# Minibinder designs against a Bacillota molybdopterin oxidoreductase

Target sequence (possibly a single domain of the protein): MRKKDIICIICPIGCKITVSGEESRIDSMEGHTCKRGEGYAKDEFIHPVRILTSSVKVNNGKKQLIAVRSDKPVPKELLLECMEEIKRAEITAPIKCKDIVIKDILGTGINIVATGCDI

Starting binder: SNEEEAARARQIIKEILRRAVERIKRGESVEEVIEESEGEIADANRPYFMNPEVMELMDLVIRKLDNIEDWYEEAPDPEEAERMINELIKLL

Predicted structure:
């Protein structure tokens, strides 16, 4: 059994969430005050994830690059590989915010979407 | 250095978020302000995305902004959204 104190970065309160369990199983959780904090603590305990931000090449746009993000948190160990995939991608203007740039990146079920736009 | 880049990214984020608070105060849509601010933050920090400290910073900021937007959708209160954004600024 392992026990970890996780400071929640999601909510303004900064709850100290105590999680106990095994490597991939949670037996108990205390100190959380919101649902997003509960999810954050579960992920950080079992398998850390991060929202990915990067940029992608735009053809025929006002800008040569546009910002993108993952639509869900990506396993932390895949971030750099995802960034390499994004470096190889290109999109063509016009681009609306939230347009999917890469669907199901690396087979994760996670999409890369535009956070900027170029109409 | 990575530390200098992260400090610069923080300053850029703070400035954009301060403007976001002012836009909400003027009556602009909270959802639109948050969405547009997210895009501005990402675009302005584009040179730093491979910096590990900036990657962690962007994760924090984006999650906080997503959270604020979700909270606002459940209980629309522009003044509370302003306060939550100001609390995020304090974390930076």
């Amino acid at each position: 059994m392992r026990k970890k104190d996780i400071i929640c970065i999601i909510c303004p309160i900064g709850c100290k969430i105590t999680v106990s369990g095994e490597e991939s199983r949670i037996d108990s959780m205390e100190g959380h005050t919101c649902k997003r904090g509960e999810g954050y603590a579960k992920d950080e305990f079992i398998h850390p994830v991060r929202i990915l931000t990067s940029s992608v090449k735009v053809n025929n746009g006002k800008k040569q690059l546009i910002a993108v993000r993952s639509d869900k948190p990506v396993p932390k160990e895949l971030l750099l590989e995802c960034m390499e995939e994004i470096k190889r991608a290109e999109i063509t203007a016009p681009i609306k915010c939230k347009d999917i740039v890469i669907k199901d990146i690396l087979g994760t079920g996670i999409n890369i979407v535009a956070t900027g736009c170029d109409i | 250095s990575n530390e200098e880049e992260a400090a610069r990214a923080r300053q850029i984020i703070k400035e954009i978020l301060r403007r976001a608070v002012e836009r909400i105060k003027r009556g602009e849509s909270v959802e639109e302000v948050i969405e547009e601010s997210e895009g501005e933050i990402a675009d302005a920090n584009r040179p730093y995305f491979m910096n590990p400290e900036v990657m962690e910073l962007m994760d924090l900021v984006i999650r906080k902004l997503d959270n604020i937007e979700d909270w606002y959708e459940e209980a629309p209160d522009p003044e509370e959204a302003e306060r939550m954004i100001n609390e995020l600024i304090k974390l930076l």

All structures here are computed, and the effect of each change is inferred from the predicted interface rather than measured.

## E35R/A42Y

The E35R/A42Y design is predicted to bind more weakly than the starting binder. Both changes lie in helix 2. Tyr42 settles against the target's Thr53, Ala67 and Thr115, where alanine only grazed the last two, while Arg35 gives up a faint contact with target Lys98. The salt bridge from binder Glu38 to target Arg69 also disappears, which may outweigh the added packing. Neither change is kept.

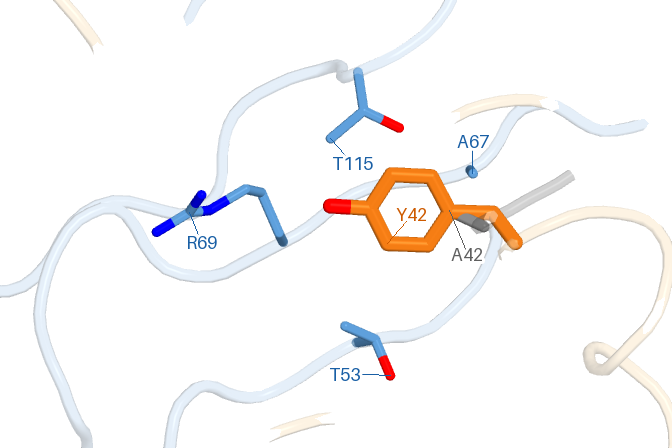
A42Y beside target Thr53, Ala67, Arg69 and Thr115, with the old side chain in gray, the new one in orange and target residues in blue. Each close-up shows one of several predicted models, with close polar atoms joined by dashes; the text goes by what most predictions agree on, which may be fewer bonds.

## K64R

K64R, in helix 3, is expected to enhance affinity and becomes the working design. Lysine hydrogen-bonds to the backbone of target Ile9, Ile10 and Cys11. Arginine keeps the bonds to Ile9 and Cys11 and shifts its packing from the isoleucines to Cys11, while binder Arg63 trades target Pro73 for Tyr40. The flat guanidinium group may suit this loop's backbone, though the contacts show no obvious net gain.

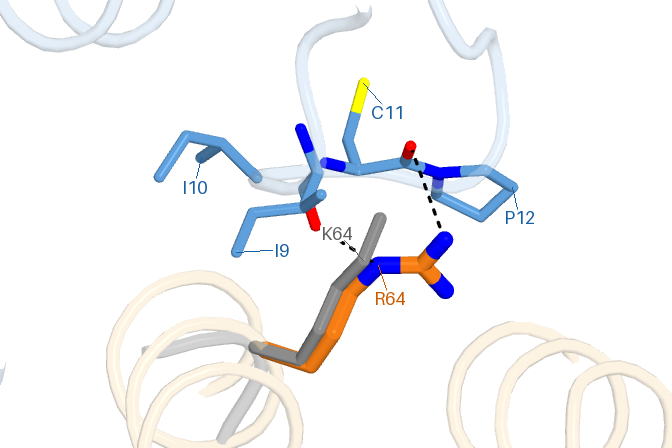
K64R with target Ile9, Ile10, Cys11 and Pro12.

## R64K/E87Q

Making R64K/E87Q is expected to reduce affinity, so the working design stands. Lys64 packs against target Ile9 but hydrogen-bonds only to Cys11, and binder Arg63 returns from target Tyr40 to Pro73. In helix 4, Gln87 only brushes target Pro12, which binder Trp71 and Met84 now contact. The result fits a preference for Arg64, although Gln87 may contribute.

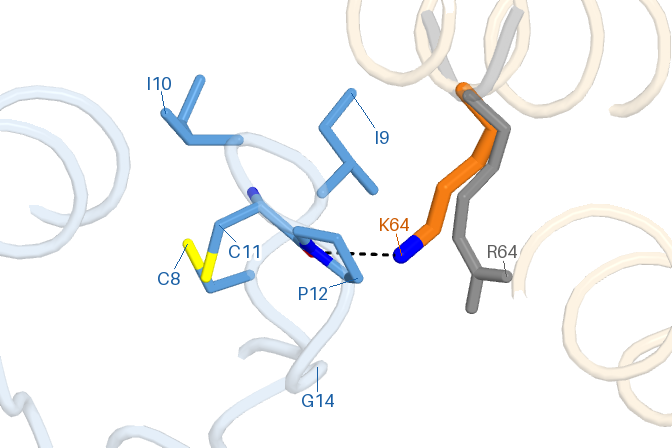
R64K beside target Ile9, Ile10, Cys11 and Pro12.

## W71E

W71E leaves predicted affinity about the same and is not adopted. The helix 3 tryptophan has no stable contact with the target. Glutamate offers a charge complementary to target Arg36 but only just reaches it.

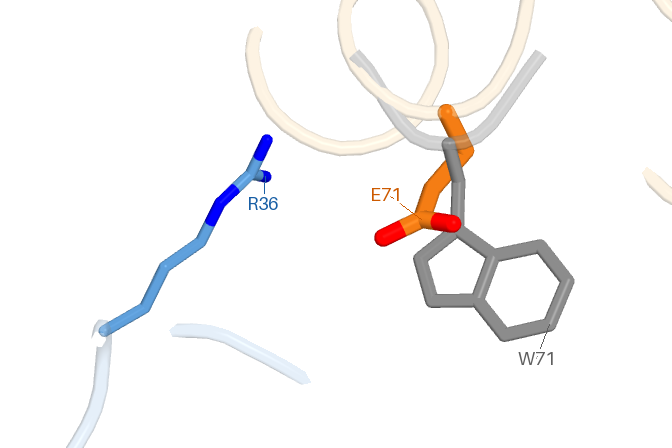
W71E near target Arg36.

## M50F

With M50F, the design is predicted to bind about as tightly as before. Either side chain on this binder loop rests against Leu80 and Met83 of a target helix, suggesting that the patch accepts both flexible and aromatic hydrophobic groups. Met50 stays.

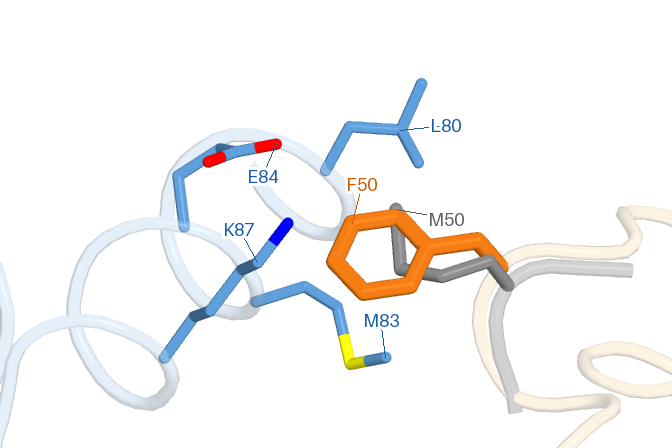
M50F with target Leu80, Met83, Glu84 and Lys87.

## I62T/W71E

The I62T/W71E design is predicted to bind more tightly, and both helix 3 changes enter the working design. The smaller, more polar Thr62 preserves isoleucine's packing against target Ile51. Glu71 now forms a salt bridge with target Arg36, while one between binder Glu35 and target Lys98 is lost. Since W71E alone made little difference, the gain probably depends on Thr62, by itself or together with Glu71.

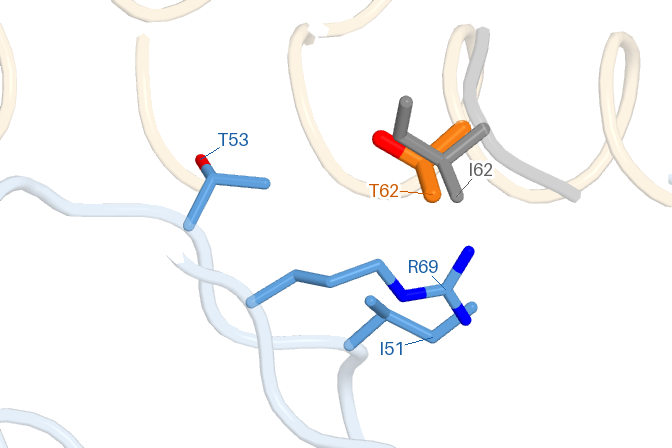
I62T with target Ile51, Thr53 and Arg69.

## E87N

E87N has little expected effect on affinity and is set aside. The shorter, neutral asparagine lies against target Pro12 as glutamate does, so this helix 4 contact does not appear to need a charge.

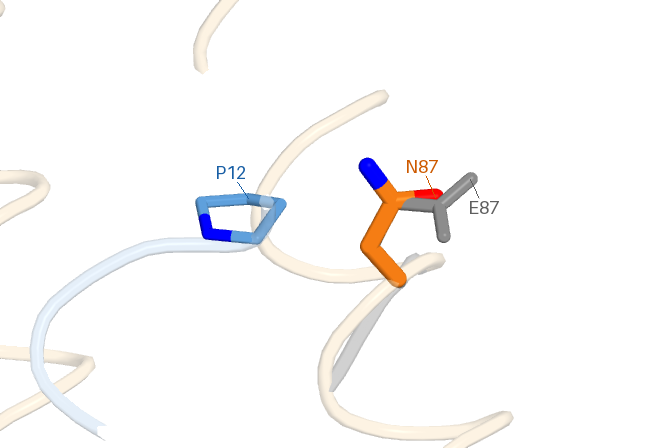
E87N beside target Pro12.

## E69K

Reversing a helix 3 charge with E69K leaves predicted binding essentially unchanged. Neither side chain makes lasting contact with the target. Binder Glu35 regains its salt bridge to target Lys98 without evident benefit, and Glu69 is retained.

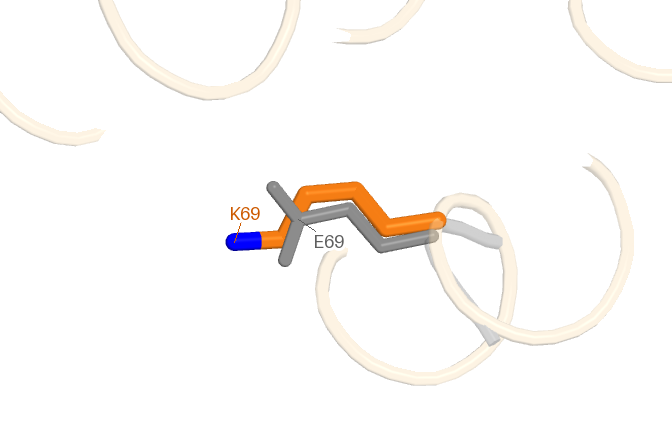
E69K, with no target residue close enough to be drawn.

## D59E/E87F

D59E/E87F is expected to reduce affinity greatly, and both changes are dropped. Phe87 still packs against target Pro12. In helix 3, Glu59 retains aspartate's packing against target Arg50 and its hydrogen bond to the Ile51 backbone. Its neighbours fare worse: binder Glu56 stops packing against Arg50, and binder Arg63 loses both target Tyr40 and its hydrogen bond to the backbone of target Val49. Glutamate's extra methylene may disturb this cluster, but its effect cannot be separated from that of Phe87.

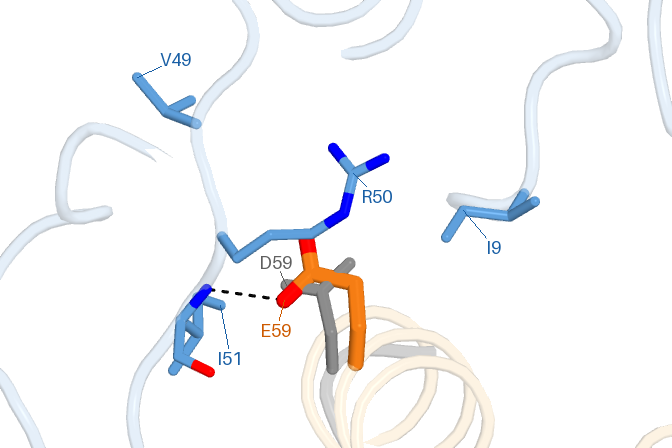
D59E with target Ile9, Val49, Arg50 and Ile51.

## N67Y

The N67Y design is predicted to bind about as well as the working design, which keeps Asn67. This helix 3 asparagine lies against target Ile10 and hydrogen-bonds to Arg36. Tyrosine instead spreads across Cys11, Pro12 and Arg36, apparently an even exchange of a polar bond for broader packing.

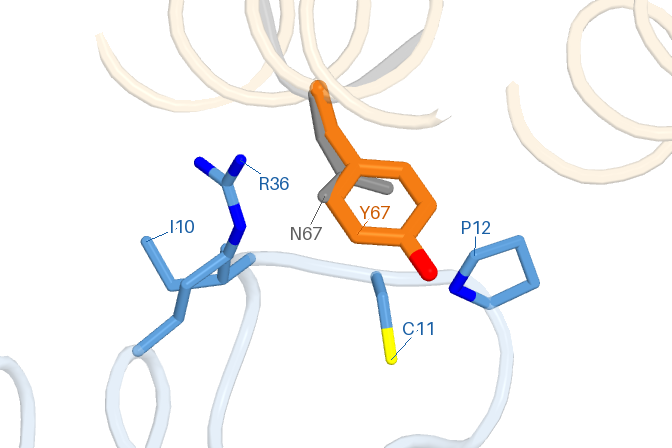
N67Y among target Ile10, Cys11, Pro12 and Arg36.

## E38I

With E38I, the binder is predicted to bind more weakly, so Glu38 stays. The helix 2 glutamate forms a salt bridge with target Arg69, whereas isoleucine cannot pair with that charge and only skims Arg69 and Thr115. Binder Glu35 picks up target Lys98, but this does not seem to compensate. E35R/A42Y also lost the Arg69 bridge, supporting its importance.

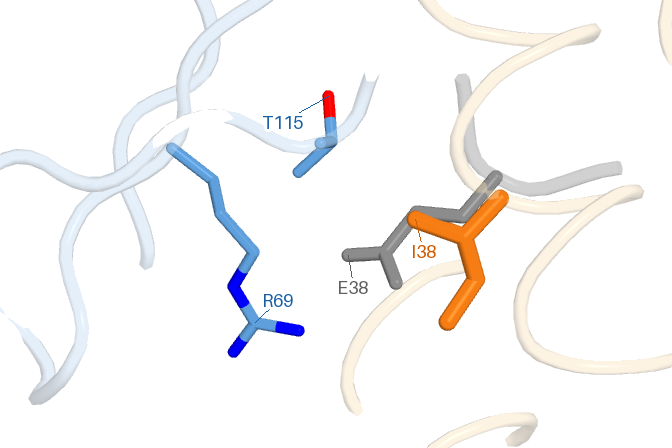
E38I near target Arg69 and Thr115.

## G39A/L60I

Expected affinity is about the same with G39A/L60I, and neither change is carried forward. In helix 2, Ala39 adds a light touch on target Gly116 to glycine's marginal contacts with Ala67 and Thr115. In helix 3, the β-branched Ile60 meets target Ile9 more loosely than leucine does. The effects may be small or may cancel.

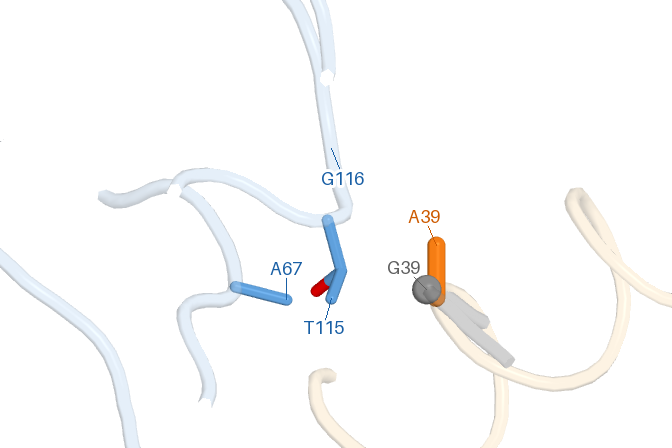
G39A near target Ala67, Thr115 and Gly116.

## D59L

D59L is predicted to make binding far weaker and is discarded. Asp59 sits against target Arg50 and hydrogen-bonds to the Ile51 backbone. Leucine's side chain can neither accept that bond nor complement the nearby positive charge, a plausible cause of the loss. The resulting complex is too uncertain for its contacts to be described.

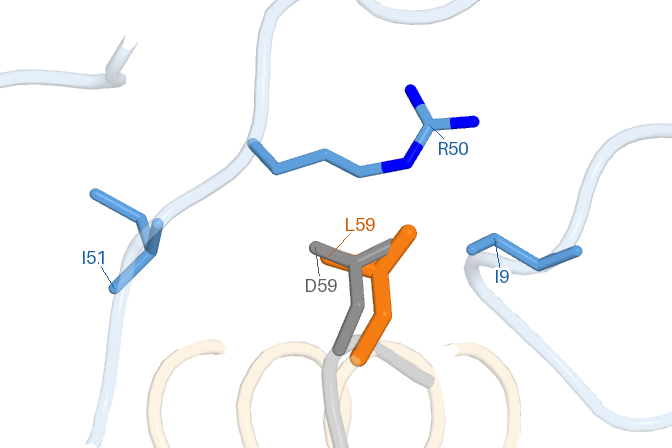
D59L with target Ile9, Arg50 and Ile51.

## F49L

F49L, in helix 2, is expected to enhance affinity and joins the working design. Phenylalanine packs against target Ser54, while leucine contacts both Thr53 and Ser54. The smaller aliphatic side chain may fit this strand more snugly than a rigid ring.

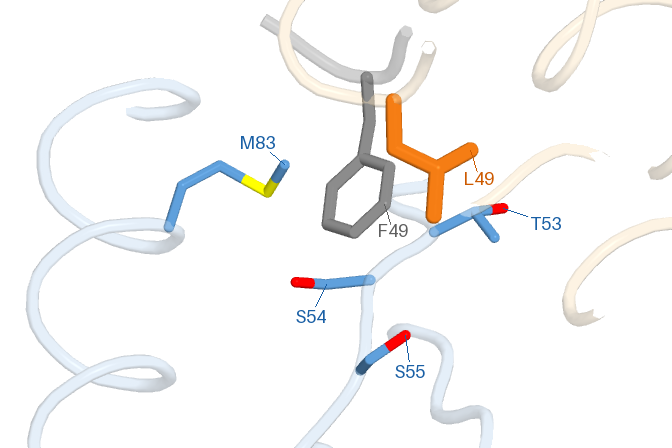
F49L with target Thr53, Ser54, Ser55 and Met83.

## D59L with Leu49 in place

On the updated working design, D59L is again expected to reduce affinity sharply. As before, no reliable placement of the binder emerges. Leu49 apparently cannot make up for losing aspartate's contacts with target Arg50 and Ile51, and Asp59 remains.

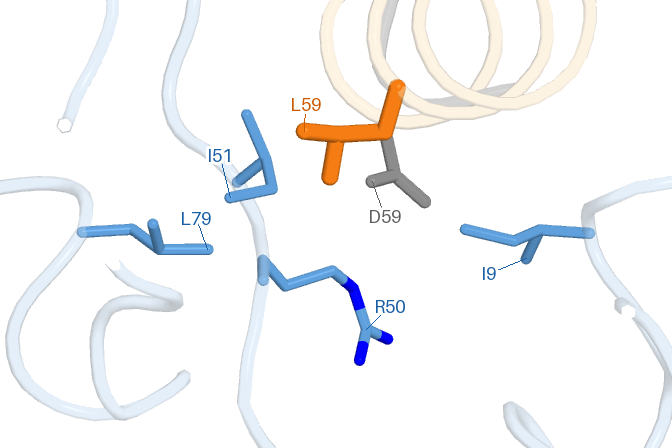
D59L with target Ile9, Arg50, Ile51 and Leu79.

## D59N/R64I

The D59N/R64I design is predicted to bind more weakly and is not kept. Asn59 preserves the contacts with target Arg50 and Ile51 but lacks aspartate's charge. Ile64 still packs against target Cys11 but loses the hydrogen bonds to the Ile9 and Cys11 backbone. Binder Arg63 withdraws from target Ile9, Tyr40 and the like-charged Arg50, while binder Asn67 gains a backbone bond to target Ile10. Either change could account for the decline.

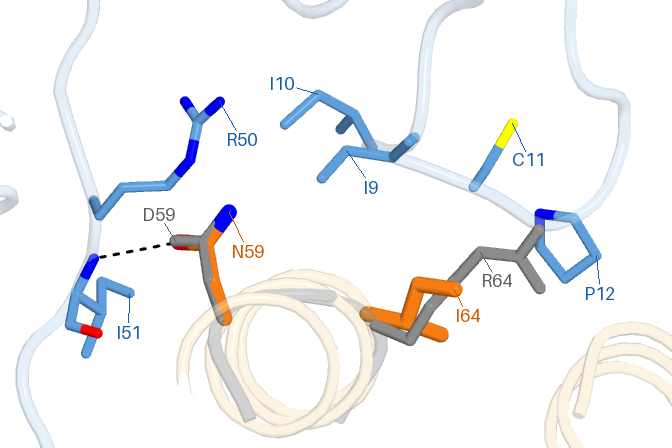
D59N/R64I with target Ile9, Ile10, Cys11, Pro12, Arg50 and Ile51.

## The final design

The best design carries F49L/I62T/K64R/W71E. It has a confidently modelled interface and is predicted to bind far more tightly than the starting binder.

Final sequence: SNEEEAARARQIIKEILRRAVERIKRGESVEEVIEESEGEIADANRPYLMNPEVMELMDLVTRRLDNIEDEYEEAPDPEEAERMINELIKLL

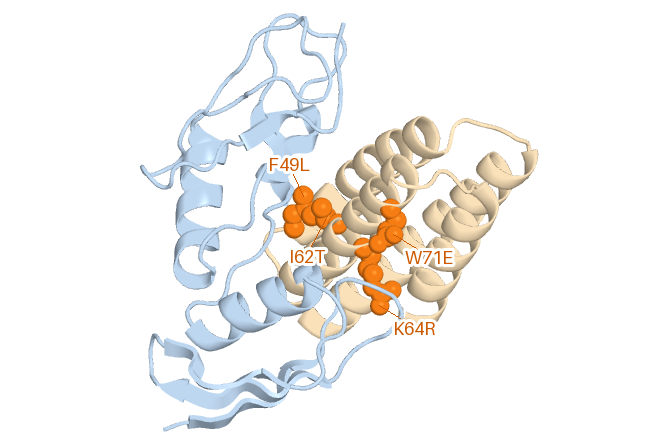
The final complex, with the target in pale blue, the binder in pale orange and side chains that differ from the start as orange spheres.

## What this target wants from a binder

The predictions favor a polar core on binder helix 3 that engages exposed target backbone: Asp59 at target Ile51, Arg63 at Val49, and Arg64 at Ile9 and Cys11. Acidic binder residues meet the surrounding positive charges, with Glu38 and Asp66 at target Arg69 and Glu56 at Arg50 and Lys76. Thr62 with Glu71 is favored as a pair, although the latter's bridge to target Arg36 is not a steady feature of the final model.

For hydrophobic packing, the models prefer leucine to phenylalanine at binder position 49, against target Thr53 and Ser54, while binder Met50 and Met55 cover target Leu80 and Met83. Binder positions 50, 67, 69 and 87 each tolerate the single substitution tried there.

The predictions argue most strongly against leucine at position 59, and designs with glutamate or asparagine there also decline, albeit alongside other changes. They likewise disfavor giving up Arg64 or breaking the salt bridge between binder Glu38 and target Arg69.